Side-chain replacements in a nanobody against a Rhodococcus copper-binding protein

The starting design was a 124-residue nanobody, modelled against the strands and adjoining loops of a Rhodococcus copper-binding protein of the plastocyanin/azurin family. All structures and binding outcomes here were computed, and none was measured. Residues are numbered sequentially along each chain, not by an antibody scheme.

Target sequence: MRALGATIATGLLVASVLAGTAGPAQARTKVVEINNMAFWPSTARILMGDTVTWEFTDEGVEHNVTATARATSQDNFASETMSEGDFSHTFMRQGTYPYVCTLHPQMGGTVIVR

Starting nanobody: QVQLVESGGGLVQPGGSLRLSCAASGFTFSRNRMNWVRQPPGKGLEWVSAITIKRGVGYYADSVEGRFTIIRDNDKKMVYLQMTSLKTEDTAVYYCARVRRGGSGEDPSWFEPEGQGTQVTVSS

Predicted structure:
């Protein structure tokens, strides 16, 4: 009658596996607060593709976020000098990314990207 | 006069839930990162959770992440800690706190409890 019923060993693999296994790989945003003359948390641990958003909440005090020359990556980031608002950077490469506020040399932090 | 008044503690069985409240007055609440810290019996303070100023993002110690939720209400000057799946090691006096001036909030020494705290006891 129908040999056709047997043929459907089909590209079953093809579509269904790929479509079914993709959990939401959502890029996340990690907040670092600039307040009280400090970056908090001082170490931000994120995954590749995540964004760090620095929130400037130290009212009336100017700061910036500036990657240091000793970063293990060539991915340099630097904000404007700001007293309010946000600065964001999306990290696409694994590594350790130290940074400072250049106006306050003792203010430093690190982003660790896995 | 700065006041932080904690409430909502009690005795609960393992796996239970509690919601702690912290009423704040005497300072500009909306300009402060607010925290929960706790003191287990016979131990020093340990940091539990914090909530950021602008976006109200909650951060948690590893030991409580996934079980506790911090919430702030700037209009009411309130901080809450919703605790679920409580364990015996969660037994402590809980305090809400601000970070000391000049502190980063990474070390318990940067927190200054200002209220009496609220006792949470998790016991079978």
């Amino acid at each position: 009658m129908r040999a056709l019923g047997a043929t459907i060993a089909t590209g079953l693999l093809v579509a269904s596996v790929l479509a079914g296994t993709a959990g939401p790989a959502q890029a996340r945003t990690k907040v670092v607060e600039i307040n009280n003359m400090a970056f908090w948390p001082s170490t931000a641990r994120i995954l590749m593709g995540d964004t760090v958003t620095w929130e400037f909440t130290d009212e009336g005090v100017e700061h910036n976020v500036t990657a240091t020359a000793r970063a293990t990556s060539q991915d340099n980031f630097a904000s404007e000098t700001m007293s309010e608002g946000d600065f964001s950077h999306t990290f696409m490469r694994q590594g350790t990314y130290p940074y400072v506020c250049t106006l306050h040399p003792q203010m430093g932090g690190t982003v660790i990207v896995r | 006069q700065v006041q932080l008044v904690e409430s909502g503690g009690g005795l609960v069985q393992p796996g239970g839930s509690l919601r702690l409240s912290c009423a704040a007055s005497g300072f500009t609440f909306s300009r402060n990162r607010m925290n929960w810290v706790r003191q287990p019996p016979g131990k020093g303070l340990e940091w539990v959770s914090a909530i950021t100023i602008k976006r109200g993002v909650g951060y948690y110690a590893d030991s409580v992440e996934g079980r506790f939720t911090i919430i702030r209400d700037n209009d009411k000057k309130m901080v809450y800690l919703q605790m679920t799946s409580l364990k015996t090691e969660d037994t402590a006096v809980y305090y809400c706190a601000r970070v000391r001036r000049g502190g980063s909030g990474e070390d318990p020494s940067w927190f200054e409890p200002e209220g009496q705290g609220t006792q949470v006891t998790v016991s079978s």

Binder R33, T52 and I53 gathered around target E33, while binder R33, A50 and Y59 lay against target W40. Binder R31 formed a salt bridge with target E59, and binder K54 and R55 met the acidic target pair E55 and D86. The long binder loop bearing R100, G102 and E106 reached target N36, P41 and S42. Each mutant was compared with its parent, the best design up to that point.

The Y59I mutant was predicted to bind worse than the starting design. The tyrosine had packed against target K30, W40 and P41 and hydrogen-bonded to the backbone of V31. Isoleucine has neither the ring nor the hydroxyl, a plausible cause, although the mutant could not be placed reliably.

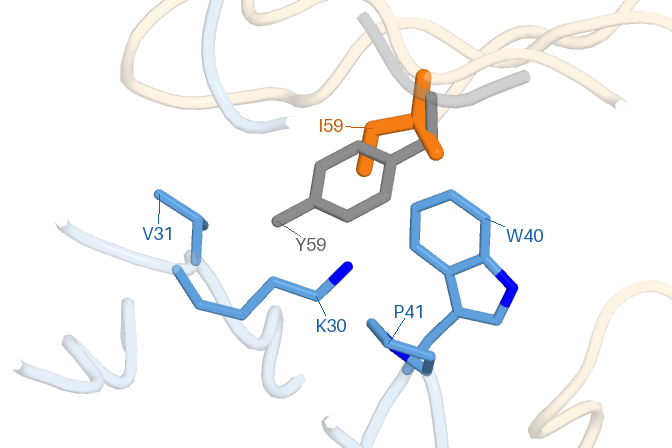
Y59I with target K30, V31, W40 and P41, showing the old side chain in gray, the new one in orange and target residues in blue. The close-ups each come from a single predicted structure, whose polar contacts are dashed; some don't hold up in repeat predictions, and the text doesn't count them.

With R33V, predicted binding was far worse. The arginine had formed a salt bridge with target E33 and rested against both E33 and W40. No dependable pose emerged, but a short, uncharged valine would be expected to forfeit the charge pairing and much of the reach.

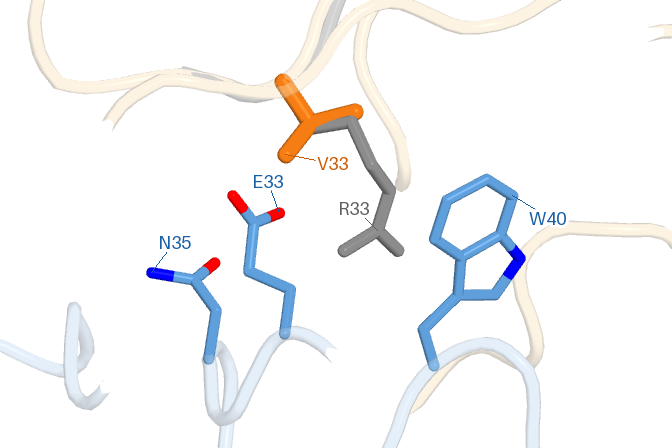
R33V laid onto the parent's pose, with target E33, N35 and W40.

T52Y was predicted to bind far worse. The threonine had sat against target E33, where a bulky aromatic ring may not fit. The mutant's position on the target was too uncertain to confirm this.

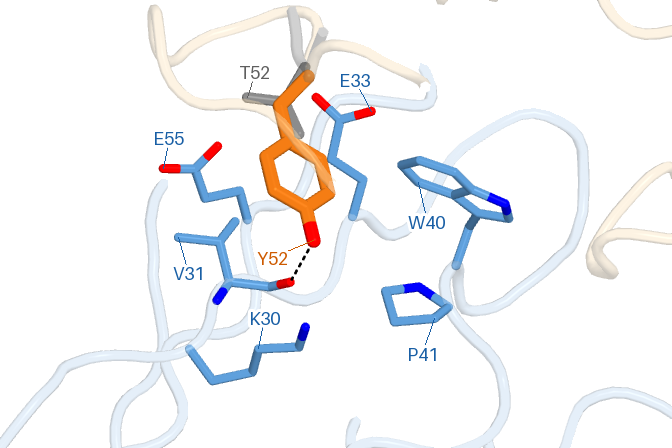
T52Y with target V31, E33, W40 and E55 among the surrounding residues.

Y59K gave worse predicted binding and no trustworthy model of the complex. Lysine offers no flat ring to target W40, and its positive charge might be unwelcome beside target K30, which the tyrosine had touched.

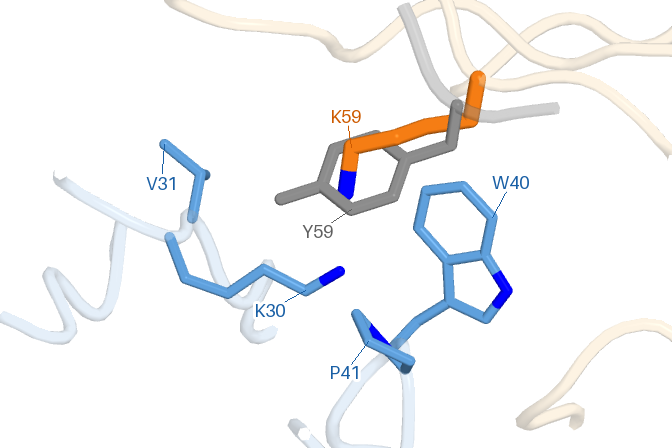
Y59K with target K30, V31, W40 and P41.

The A50Q mutant was predicted to bind far worse. The alanine's methyl group had lain directly against target W40, suggesting a snug site ill suited to a longer, polar glutamine. The new contacts could not be established.

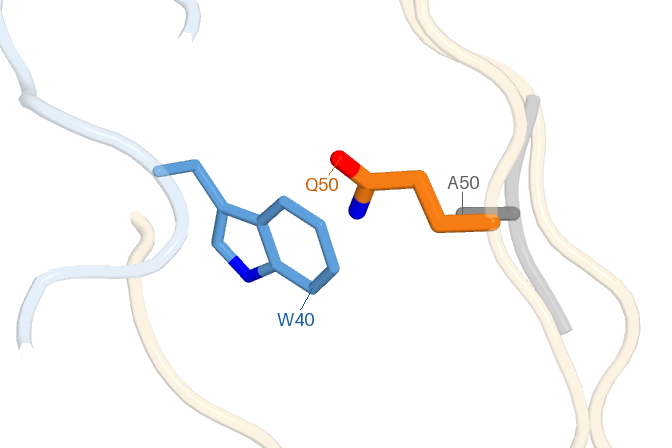
A50Q beside target W40.

R101Y was predicted to bind worse. The arginine had only grazed target N36, whereas the tyrosine packed against N36 and M37, and binder S104 gained a backbone-to-backbone hydrogen bond with target S42. However, binder G102 lost its hydrogen bond to target N36, and binder E106 lost its hold on target P41 and the S42 backbone. These losses may have outweighed the added packing.

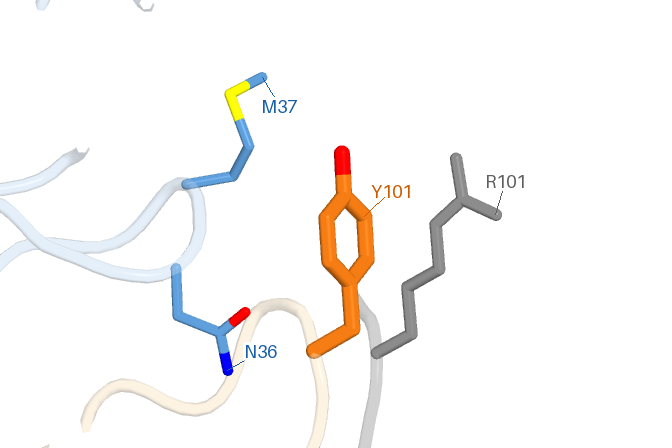
R101Y with target N36 and M37.

Predicted binding was far worse for I53N. The isoleucine had nestled against target E33, N35 and T57, with its backbone hydrogen-bonded to E33. The mutant had no reliable pose, but the result suggested that nonpolar bulk mattered here even among polar neighbours.

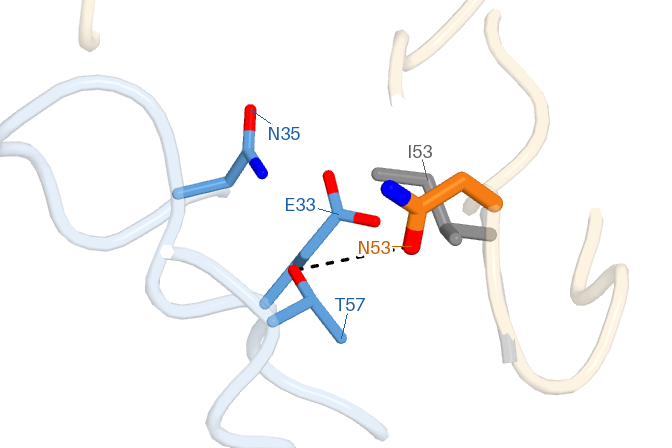
I53N with target E33, N35 and T57.

The replacement G105R made predicted binding worse. The glycine had made only glancing contact with target W40, and the mutant's arrangement remained uncertain. Arginine may have crowded the site or restricted the shape of the loop.

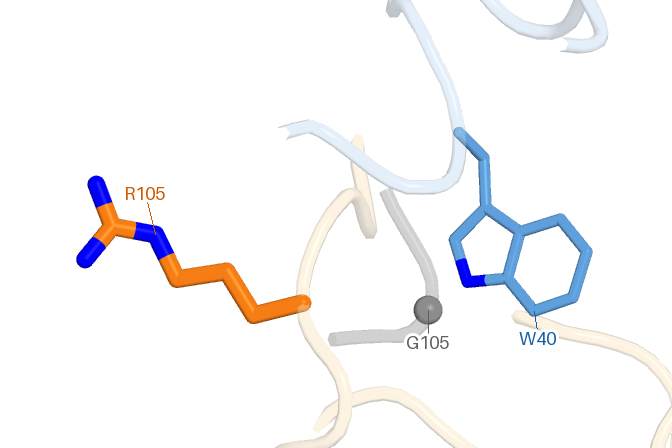
G105R laid onto the parent's pose, beside target W40.

R33G was predicted to bind far worse. Glycine removed the side chain that had paired with target E33 and leaned on W40, and no convincing complex resulted. Together with the valine mutant, this pointed to a need for a long, positively charged residue.

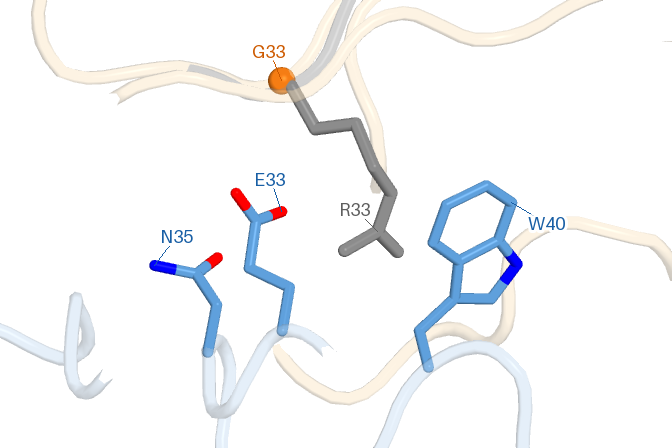
R33G superimposed on the parent's pose, with target E33, N35 and W40.

For T52K, the prediction was far worse binding. Lysine might in principle pair with target E33, which the threonine had touched, but the mutant could not be positioned with confidence. Since tyrosine had also fared badly, the site probably called for a compact side chain.

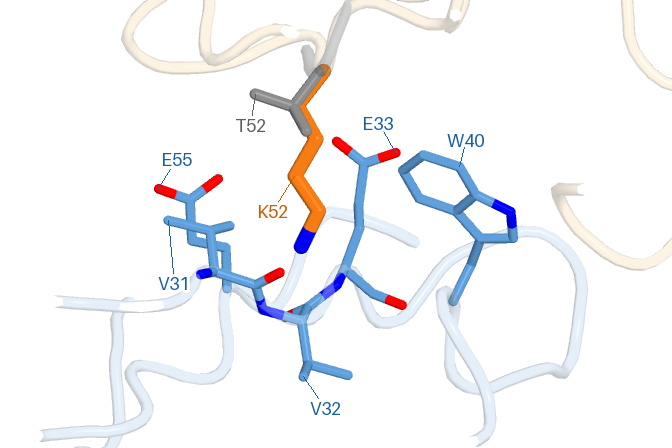
T52K laid onto the parent's pose, with target V31, V32, E33, W40 and E55.

W110E was predicted to bind better and became the parent. Neither residue at this position made steady contact with the target. Nearby, the backbone of binder G105 gained a hydrogen bond to target W40, while binder G102 lost its bond to target N36 and binder E106 its packing against target P41. The replacement may have acted indirectly, by changing how the long loop settled.

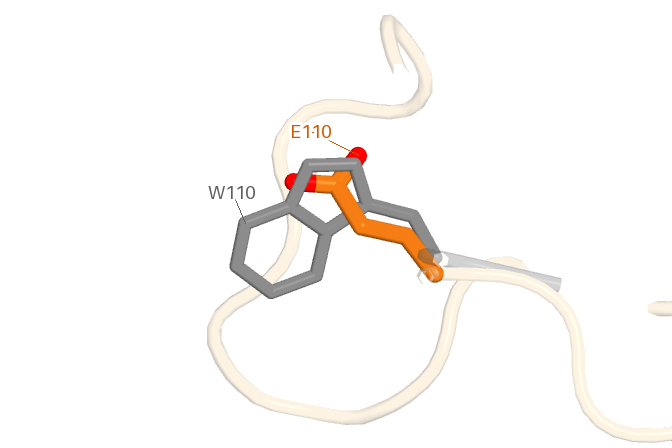
W110E, with no target residue close enough to be drawn.

S104P was predicted to bind worse than this new parent. Proline packed against target A38 and W40, which the serine had merely brushed, and binder R101 gained a backbone hydrogen bond to target N36. Yet target W40 lost its hydrogen bonds from binder G105 and E106, as well as its contact with binder W47. The rigid proline ring may have distorted the loop around W40.

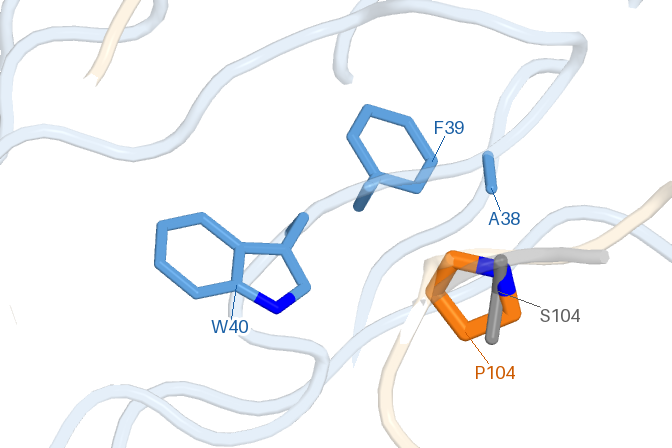
S104P with target A38, F39 and W40.

Y59I, now made alongside E110, was again predicted to bind worse. Isoleucine still touched target W40 but lacked the tyrosine's contact with K30 and its hydrogen bond to the V31 backbone. The bonds from binder G105 and E106 to target W40 also disappeared. Hydrophobic contact alone was apparently a poor substitute.

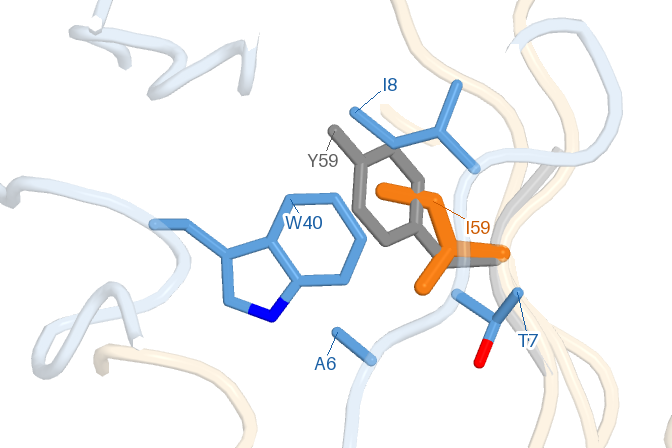
Y59I with the old binder laid onto the new pose, showing target A6, T7, I8 and W40.

With G58A, predicted binding was better, and the replacement was carried forward with W110E. Neither glycine nor alanine touched the target consistently, although the binder shifted its pose. The contacts did not explain the gain.

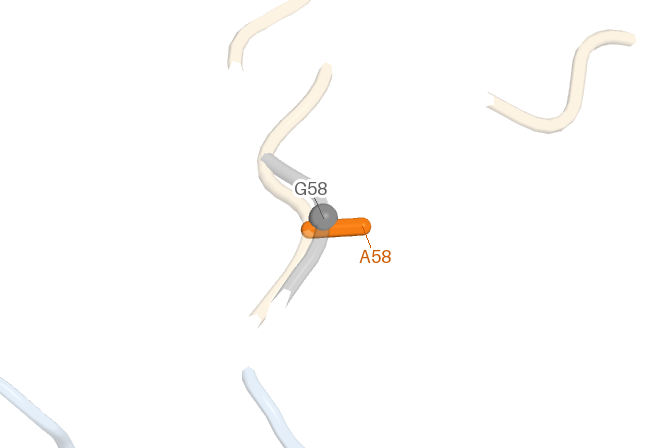
G58A with the old binder laid onto the new pose and no target residue near enough to be drawn.

The V57T mutant was predicted to bind better, making W110E/G58A/V57T the parent. Threonine, similar in shape to valine but more polar, kept the contact with target V31. The pose shifted again, and binder R55 ceased to pack against target E55, though their salt bridge remained. No new contact accounted for the improvement.

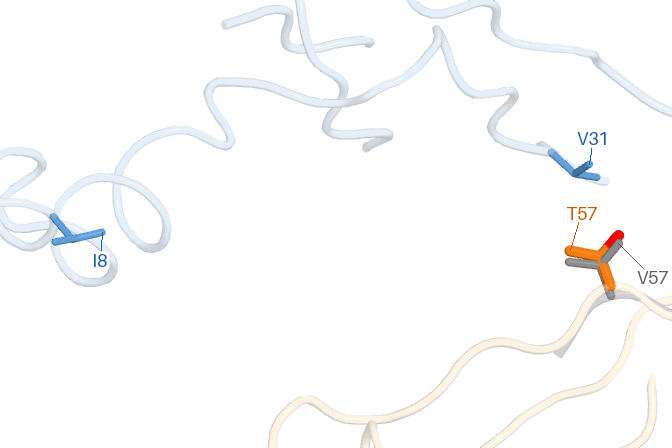
V57T with target I8 and V31.

G105S was predicted to bind far worse. The glycine backbone had hydrogen-bonded to target W40, which the serine scarcely reached. Binder G103 also lost its backbone bond to target N36, and binder E106 its bond and packing with target W40. As with arginine earlier, adding a side chain may have disfavored a loop shape that glycine adopts easily.

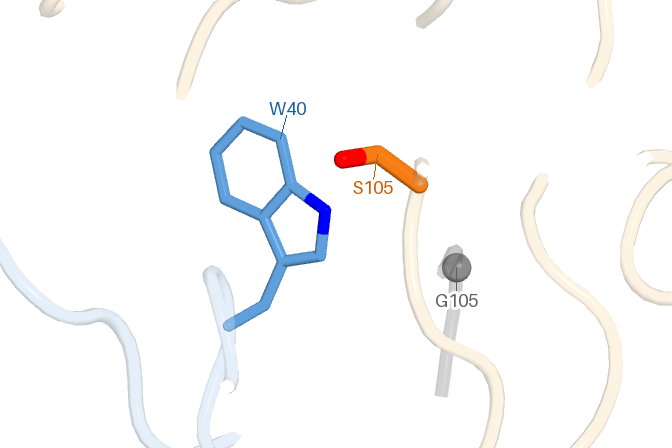
G105S with the old binder laid onto the new pose, beside target W40.

Y59N led to worse predicted binding. Asparagine stayed against target W40 but gave up the K30 contact and the bond to the V31 backbone, and binder R33 no longer packed against target E33. Like isoleucine and lysine, it seemed unable to match a broad ring tipped with a hydroxyl.

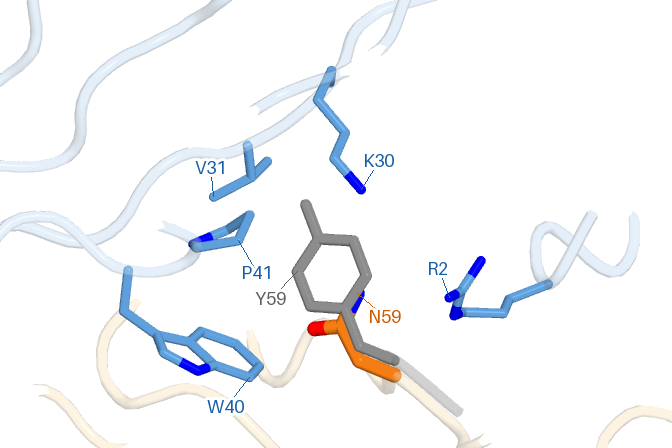
Y59N with target R2, K30, V31, W40 and P41.

I53T was predicted to bind far worse. Threonine keeps the branching of isoleucine but offers less nonpolar surface to target E33, N35 and T57. Its pose was uncertain, but the outcome echoed that of asparagine, another smaller and more polar residue.

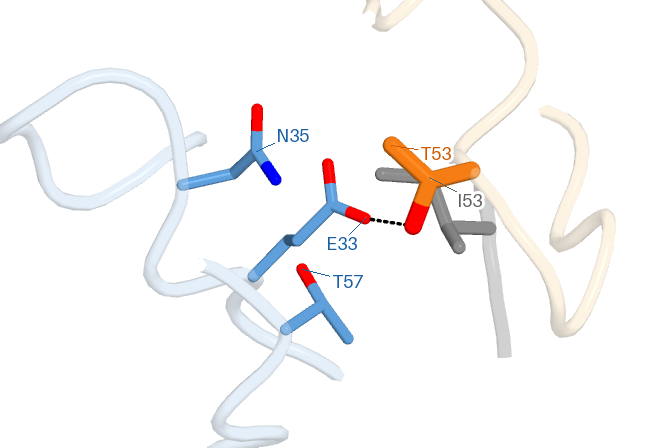
I53T with target E33, N35 and T57.

The best design overall was V57T/G58A/W110E, which had a confidently modelled interface and was predicted to bind far better than the starting nanobody.

Final nanobody: QVQLVESGGGLVQPGGSLRLSCAASGFTFSRNRMNWVRQPPGKGLEWVSAITIKRGTAYYADSVEGRFTIIRDNDKKMVYLQMTSLKTEDTAVYYCARVRRGGSGEDPSEFEPEGQGTQVTVSS

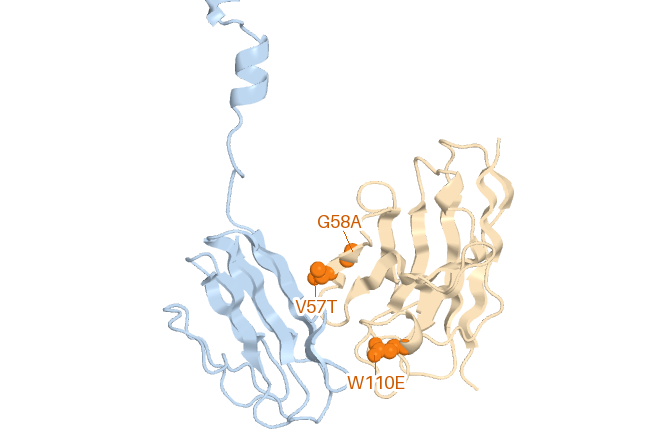
The whole final complex, with the target in pale blue, the binder in pale orange and the side chains that differ from the start as orange spheres.

Taken together, the predictions favored a binder built around target E33 and W40. On the binder, this meant a long, positive arginine at 33, compact residues at 50 and 52, a nonpolar isoleucine at 53, and a tyrosine at 59 able both to pack and to bond to the target backbone. Glycine was favored at 105, where the long loop hydrogen-bonded to target W40. Binder R31, K54 and R55 complemented the target's acidic E59, E55 and D86, although their importance was not tested.

The predicted gains came from outside that core, with threonine at binder position 57, alanine at 58 and glutamate at 110, none of which added a direct contact of its own. The predictions argued against enlarging binder residues 50, 52 or 105, shortening R33, making I53 smaller and polar, or replacing Y59. They also disfavored extra packing at 101 or 104 that came at the expense of the loop's existing hydrogen bonds.